Shaping a nanobody against a GntR family regulator

Our target is a DNA-binding transcriptional regulator of the GntR family, from Microbacteriaceae. Its site is mostly helical, with a short loop alongside, and mixes hydrophobic and charged side chains.

Here is the target: MPVPKPKPDSPSRKLLRDVVYERIRAEILSGQLEAGERLSDEALIEWLDVSRTPIREALSRLTADGLVEMRPNRFTQIPFRSPEAYARAAEYMHMIRRFVLEHLDRVPADELHQGRLAMESLLPRLREHDRTAQVEFNERYGVLAALVQNPLIAEAEQRVRGQAQFHLQHDDSEINWGNILAHAEALAGADRTSPRND

And here is our starting nanobody: QVQLQESGGGLVQPGGSLRLSCAASGSTSSIKWIGWYRQVPGKERELVATIDSRGGTTFADSARGRFTISRGNAKNTVYLQMNNLKPEDTAVYYCWSYLGRRSGIETWGQGTQVTVSS

Folding the sequences together gives this model.
Amino acid sequence: MPVPKPKPDSPSRKLLRDVVYERIRAEILSGQLEAGERLSDEALIEWLDVSRTPIREALSRLTADGLVEMRPNRFTQIPFRSPEAYARAAEYMHMIRRFVLEHLDRVPADELHQGRLAMESLLPRLREHDRTAQVEFNERYGVLAALVQNPLIAEAEQRVRGQAQFHLQHDDSEINWGNILAHAEALAGADRTSPRND
Amino acid sequence: QVQLQESGGGLVQPGGSLRLSCAASGSTSSIKWIGWYRQVPGKERELVATIDSRGGTTFADSARGRFTISRGNAKNTVYLQMNNLKPEDTAVYYCWSYLGRRSGIETWGQGTQVTVSS
């Protein structure tokens, strides 16, 4: 039996993979696809109305992101939430934030100014352990991490921020508020101690 | 067959807004996904936003929070509202549609230029 001929390569085949990836990722991070839930190719194909290939490619990328767990010849599932996985992600984000602070000269001046204003406005809420402020803090540092002109850093930060978001339990005891405040103050305090920009 | 026609591109200053429109014609009831990709010269096309036949939306990280996507009354027109535009948003914006796995057919518009510069 000859091997069936594949469909002609579509110019936007890689781009359909991106749509599938982003849609599944959003459902994982929102909790619509629950921790521990088994994923079947057939259910995803039916839900998204795409063929198996872009599904498999999206799941492979989500596995590399740590948001999907593939067990060969057994199943594919969303991982269980883990305080240890959150702690590892938070530790890595701390390292990235130190790198960002060391390389603020790479960030365009207007973006740096906006980042400093955002951190200054977040500080009172972070001191009150406001969970919404904690999410905003992480996203704002993510913007700066994307601007330090190292795409490997930007990719790692986005991946790890997603893992931290996924693994964080409802209990705030896992959040290192002291570390978050130190990073927010370091960025905001540079404005207060710097000569005025002209 | 589905045909897509974009409009609404142009020149805008940083911080400004634009609304892109994509008018779909032909066998539009078959569309599963419709939305927007963009391309900077010398780079591959990248996702911006899509909306599916059930109203579910998807956004790339660069667009989330600043852009919105919606359908018109007859569901044959899709809008991309782009707010707080940045020079990095300068690109050709393409409307894109996908007719589902049975056909695998994708359709692209001609593209509309968006330029963000002071």

Every structure and outcome we discuss is a computer prediction, with nothing measured. Numbering runs sequentially along each chain and follows no antibody scheme.

At the start, binder Trp33 in CDR1, with Trp96 and Tyr98 in CDR3, covers a hydrophobic patch formed by target Leu16, Val19 and Leu48. Binder framework residues Tyr37 and Trp108 meet target Leu15. Around them, binder Asp52, Arg64 and Arg101 form salt bridges with target Arg23, Glu22 and Asp49, respectively. Each trial changes the binder, starting from the best design so far, and is compared with that design.

1. We begin with p.Tyr98Lys, which greatly weakens predicted affinity for the target. The tyrosine rests against target Leu16, whereas the lysine variant has no reliable bound arrangement. A flexible, charged chain is probably a poor substitute for a broad ring beside a leucine.

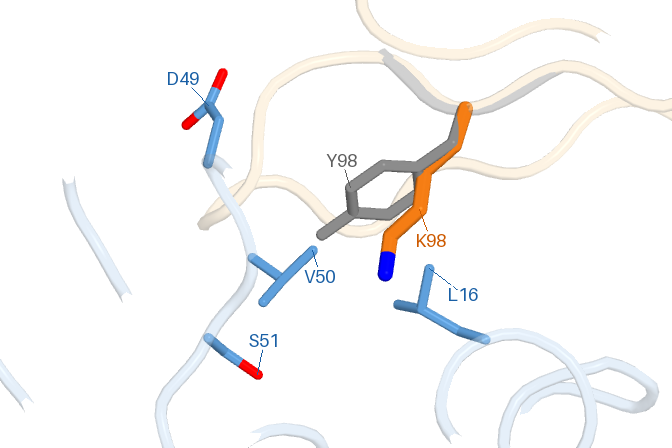
Here p.Tyr98Lys is overlaid on the earlier pose, with the old side chain gray, the new one orange, and target Leu16, Asp49, Val50 and Ser51 blue. Throughout, dashed lines are the polar contacts of just the one model drawn; some don't hold up in repeat predictions, and the text doesn't count them.

2. Following p.Lys32Tyr and p.Phe59Tyr, the complex shows essentially unchanged predicted binding. In CDR1, binder Tyr32 keeps the lysine's contacts with target Leu48 and Asp49 and adds a hydrogen bond to the backbone of target Trp47. In CDR2, either ring at position 59 only grazes target Glu22. Elsewhere, binder Leu47 and Arg64 lose their contacts with that glutamate, and binder Arg101 loses a hydrogen bond to target Asp49. Gains and losses may cancel, and we keep the starting design.

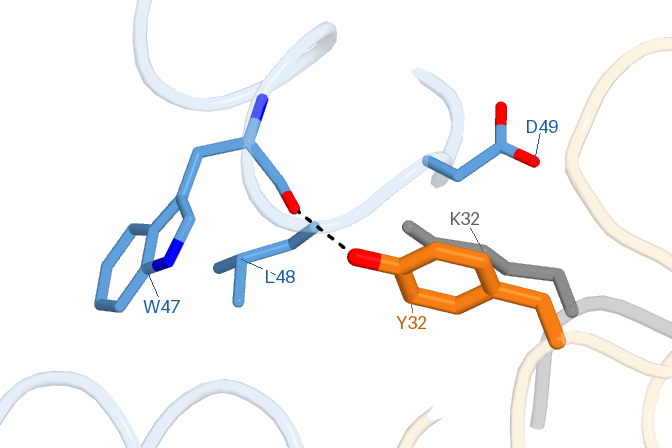
The replacement p.Lys32Tyr appears with target Trp47, Leu48 and Asp49.

3. The predicted effect of p.Tyr98Ile on binding is strongly detrimental. The ring that meets target Leu16 is gone, and this variant cannot be placed with confidence. Since isoleucine is hydrophobic, greasiness alone seems insufficient here. The tyrosine's reach or flat shape may matter.

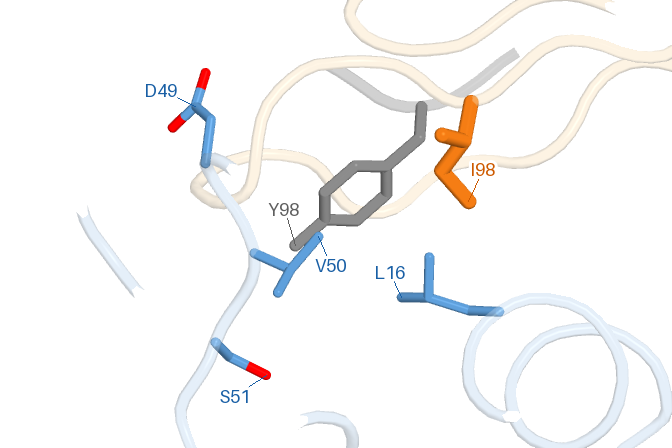
We see p.Tyr98Ile with target Leu16, Asp49, Val50 and Ser51.

4. Next come p.Asp52Asn and p.Gly100Asp, which together sharply weaken predicted affinity. The first removes the CDR2 charge that pairs with target Arg23. The second puts a negative charge in CDR3, where glycine brushes target Asp49. A lost attraction and a new repulsion are both plausible, but we have no dependable pose and cannot separate them.

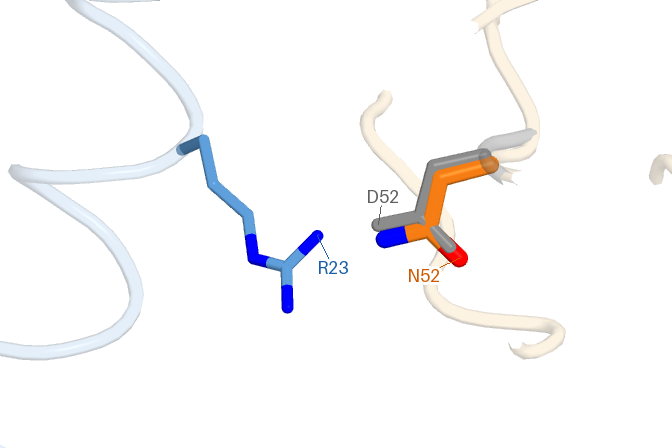
The replacement p.Asp52Asn is laid onto the earlier pose beside target Arg23.

5. Following p.Lys32Asn and p.Ser103Lys, the complex shows impaired predicted binding. Binder Lys32 lies against target Leu48 and Asp49, while Ser103 in CDR3 has no consistent partner. The shorter asparagine might lose that packing, but the variant's placement is uncertain, and either replacement could be responsible.

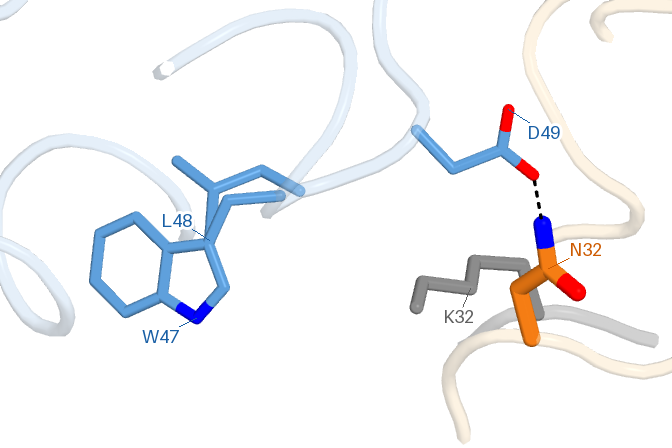
Here is p.Lys32Asn with target Trp47, Leu48 and Asp49.

6. The computed effect of p.Trp33Asp with p.Glu106Thr is severely detrimental. Binder Trp33 covers target Val19 and Leu48 and hydrogen-bonds to the latter's backbone, while Glu106 in CDR3 touches target Ser12. No convincing pose emerges for the pair. Putting a carboxylate against a hydrophobic patch is a likely cost, though the threonine may contribute.

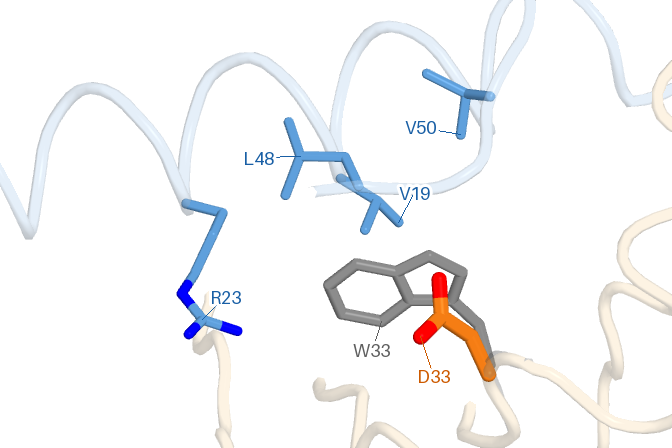
We see p.Trp33Asp on the earlier pose, with target Val19, Arg23, Leu48 and Val50.

7. Now take p.Thr50Val, which improves predicted affinity for the target. This CDR2 threonine hardly reaches target Val19, whereas the valine packs against it. The two are similar in shape, so exchanging a hydroxyl for a methyl probably gives the hydrophobic patch a more suitable neighbor. Binder Thr58 also gains contact with target Arg23, and binder Tyr98 hydrogen-bonds to the backbone of target Asp49, although binder Lys86 approaches the similarly charged target Arg140. We carry this replacement forward.

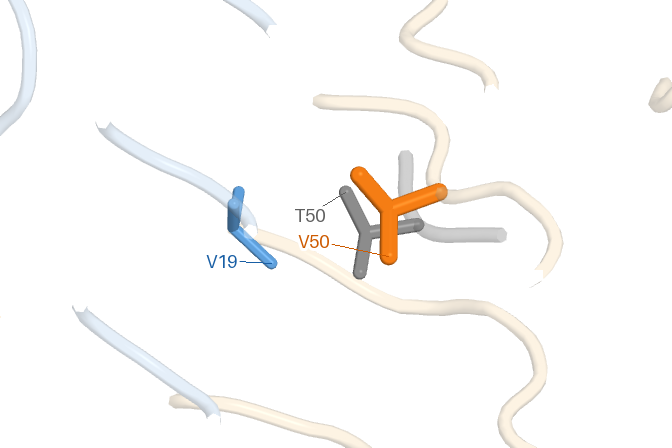
The replacement p.Thr50Val appears beside target Val19.

8. Following p.Trp33Phe, the complex shows greatly impaired predicted binding. In the best design so far, the tryptophan spans target Leu16, Val19, Val20, Leu48 and Val50. Phenylalanine remains aromatic but no longer reaches target Val20 or Leu48. In this setting, the smaller ring seems to leave the patch incompletely covered.

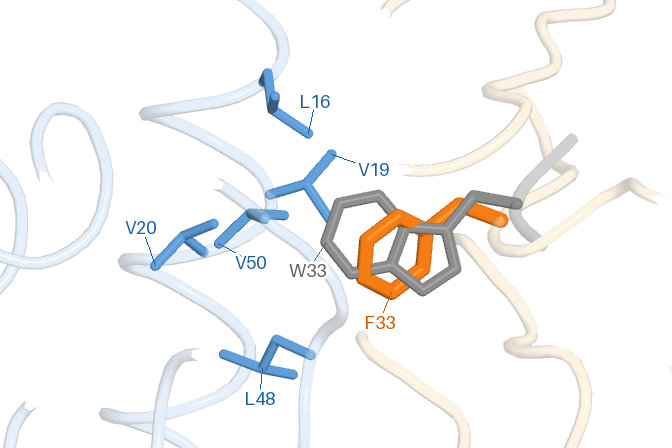
Here is p.Trp33Phe among target Leu16, Val19, Val20, Leu48 and Val50.

9. The predicted effect of p.Trp33Phe with p.Gly100Asn is strongly detrimental. Of the tryptophan's partners, the phenylalanine keeps only target Leu16 and Val19, and the asparagine, like the glycine, merely skims target Asp49. Binder Lys32 gains contact with target Leu48, but binder Leu47, Thr58 and Arg64 lose contacts with target Val19, Arg23 and Glu22, respectively. The asparagine evidently does not make up for the smaller ring.

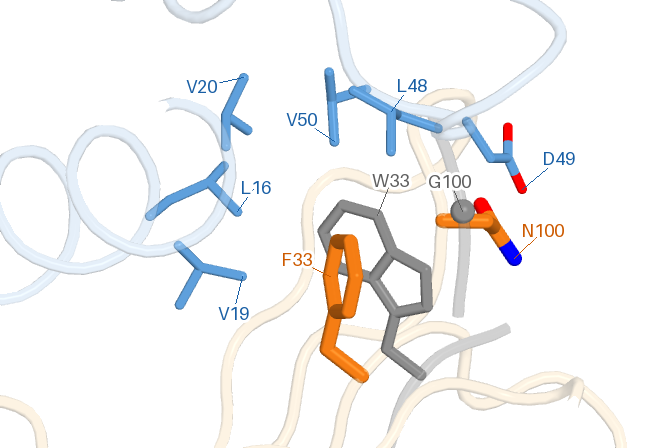
Both p.Trp33Phe and p.Gly100Asn appear with target Leu16, Val19, Val20, Leu48, Asp49 and Val50.

10. We turn to p.Val50Ile and p.Tyr98Asn, which together greatly weaken modelled affinity. Binder Val50 sits against target Val19, while binder Tyr98 contacts target Leu16 and Val50 and the backbone of target Asp49. The variant yields no trustworthy contacts. Losing the ring would fit the earlier results at position 98, so we cannot judge the isoleucine on its own.

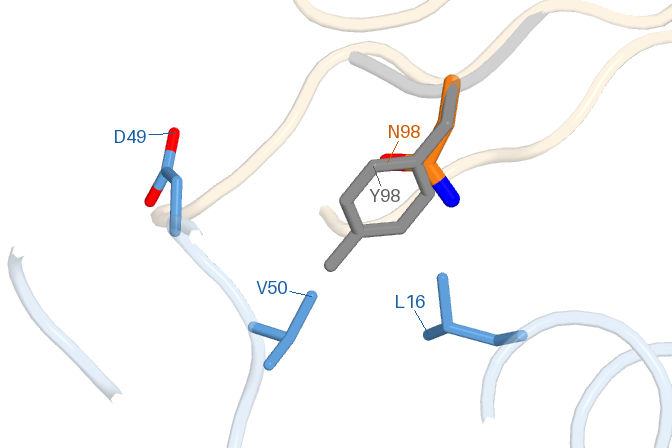
Here p.Tyr98Asn is overlaid on the earlier pose with target Leu16, Asp49 and Val50.

11. Following p.Trp33Phe and p.Thr58Gly, the complex shows improved predicted binding. The phenylalanine holds target Leu16, Val19 and Leu48, giving up target Val20 and Val50. In CDR2, the threonine's packing on target Glu22 and Arg23 fades to a light touch with glycine. Meanwhile, binder Leu47 gains target Asp18, and target Arg23 gains packing from binder Val50 and a hydrogen bond from the backbone of binder Thr57. Compare trial 8: the glycine is the only difference, and it turns a large loss into a gain. Perhaps removing a side chain lets CDR2 settle closer, though we never see the glycine with tryptophan retained. Both replacements go forward.

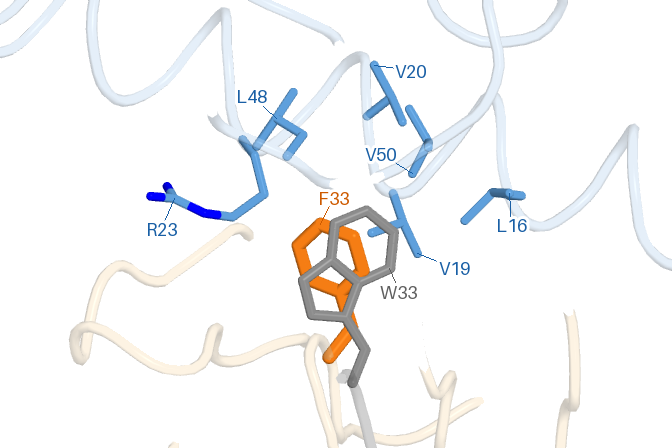
We see p.Trp33Phe with target Leu16, Val19, Val20, Arg23, Leu48 and Val50.

12. Now take p.Arg54Lys and p.Thr57Phe in CDR2, which sharply weaken predicted affinity. The arginine's faint contact with target Trp47 disappears with lysine, while binder position 57 keeps its backbone hydrogen bond to target Arg23. These small changes do not explain so large a loss.

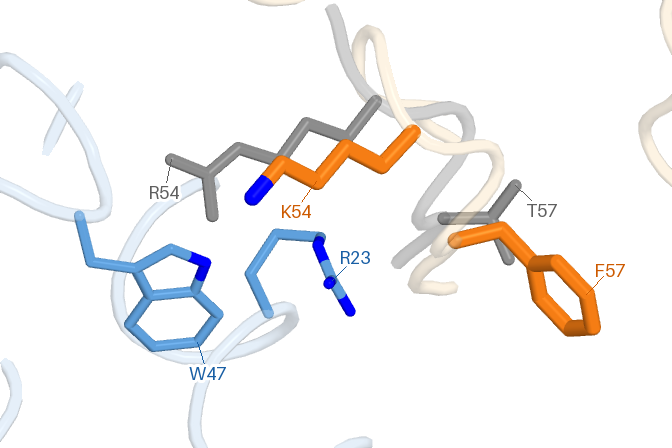
Both p.Thr57Phe and p.Arg54Lys are drawn with target Arg23 and Trp47.

13. The computed effect of p.Phe59Leu on binding is strongly detrimental. The phenylalanine scarcely meets target Glu22, yet the leucine variant cannot be positioned reliably, so direct contacts tell us little. Since tyrosine is tolerated in trial 2, an aromatic ring here may support the nanobody's own structure.

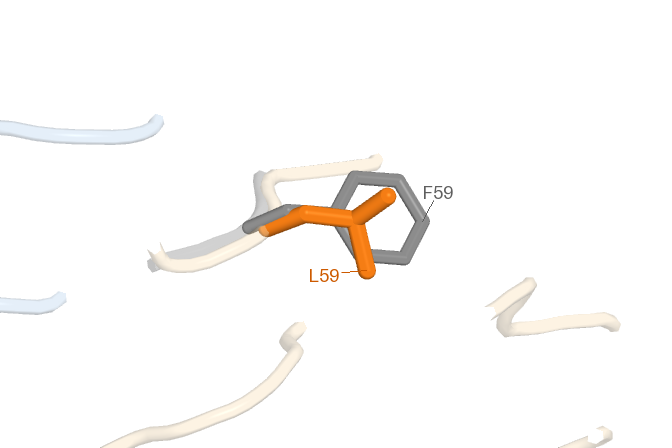
The replacement p.Phe59Leu is laid onto the earlier pose, with no target residue near enough to draw.

14. Following p.Gly58Ser, the complex shows impaired predicted binding. Where glycine only brushes target Glu22 and Arg23, serine packs against both and hydrogen-bonds to the arginine and the glutamate's backbone. Binder Asp61 also gains a hydrogen bond to target Gln158. The added contacts do not account for the loss. Perhaps, alongside binder Phe33, even a small side chain here hinders the fit, as threonine seems to.

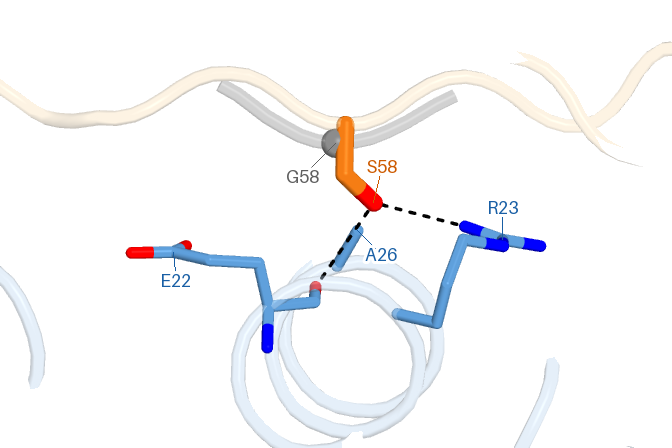
Here is p.Gly58Ser with target Glu22, Arg23 and Ala26.

15. The predicted effect of p.Gly58Val with p.Tyr98Lys is severely detrimental. Valine adds bulk near target Glu22 and Arg23, and lysine replaces the ring lying against target Leu16 and Val50. The resulting pose is unreliable. Because the lysine alone is very costly in trial 1, we learn little about the valine.

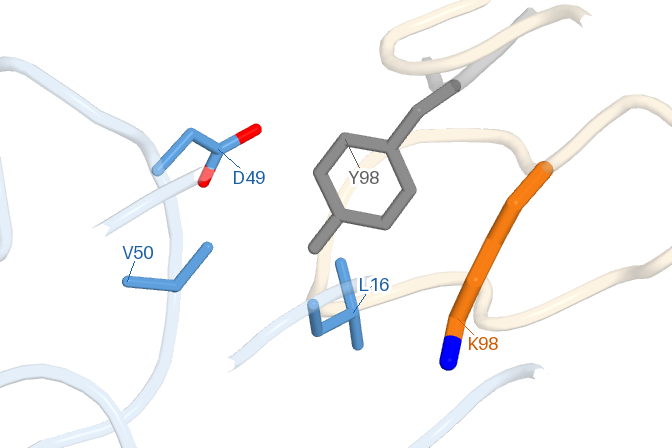
The replacement p.Tyr98Lys appears with target Leu16, Asp49 and Val50.

16. We turn to p.Arg54Ile and p.Tyr98Leu, which greatly weaken predicted affinity. The arginine just grazes target Trp47, the tyrosine covers target Leu16 and Val50, and their substitutes give no credible pose. A need for the ring fits again, although the change at binder position 54 may share the blame.

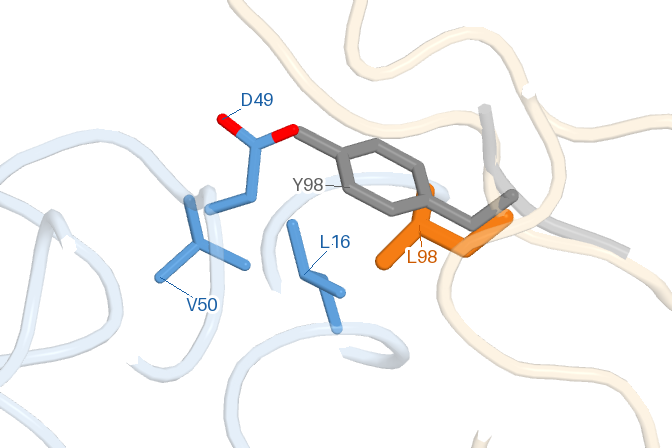
We see p.Tyr98Leu on the earlier pose, with target Leu16, Asp49 and Val50.

The best design overall comes from trial 11 and carries p.Trp33Phe, p.Thr50Val and p.Thr58Gly. Its predicted binding is far better than that of the starting design, with moderate confidence in the modelled interface.

Here is its sequence: QVQLQESGGGLVQPGGSLRLSCAASGSTSSIKFIGWYRQVPGKERELVAVIDSRGGTGFADSARGRFTISRGNAKNTVYLQMNNLKPEDTAVYYCWSYLGRRSGIETWGQGTQVTVSS

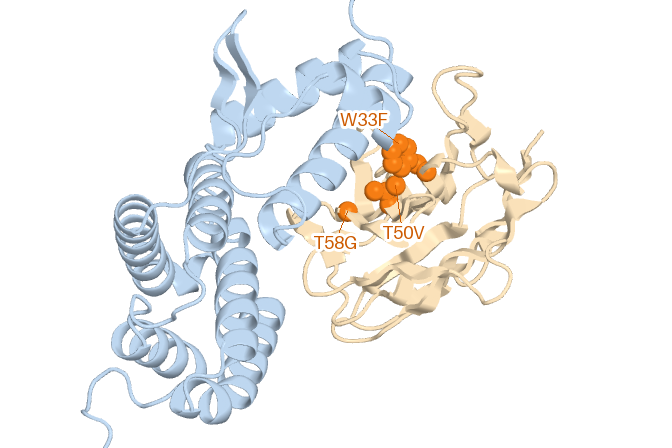
The whole final complex shows the target in pale blue and the binder in pale orange, with side chains that differ from the start as orange spheres.

So what does this target want from a binder? The predictions favor aromatic and hydrophobic cover for target Leu15, Leu16, Val19, Leu48 and Val50, supplied by binder Phe33, Tyr37, Leu47, Val50, Trp96, Tyr98 and Trp108. Around that core, binder Asp52, Arg64 and Arg101 offer complementary charges to target Arg23, Glu22 and Asp49, though no trial isolates these pairs.

Within the binder, the predictions favor tyrosine at 98, valine over threonine at 50, and an aromatic ring at 59. Phenylalanine at 33 comes out ahead of the tryptophan design when paired with glycine at 58, and far behind it with threonine there. They argue against giving up the ring at 98 or adding a side chain back at 58 and, more tentatively, against acidic residues at 33 or 100, neutralizing Asp52, or changing Arg54 and Thr57 together.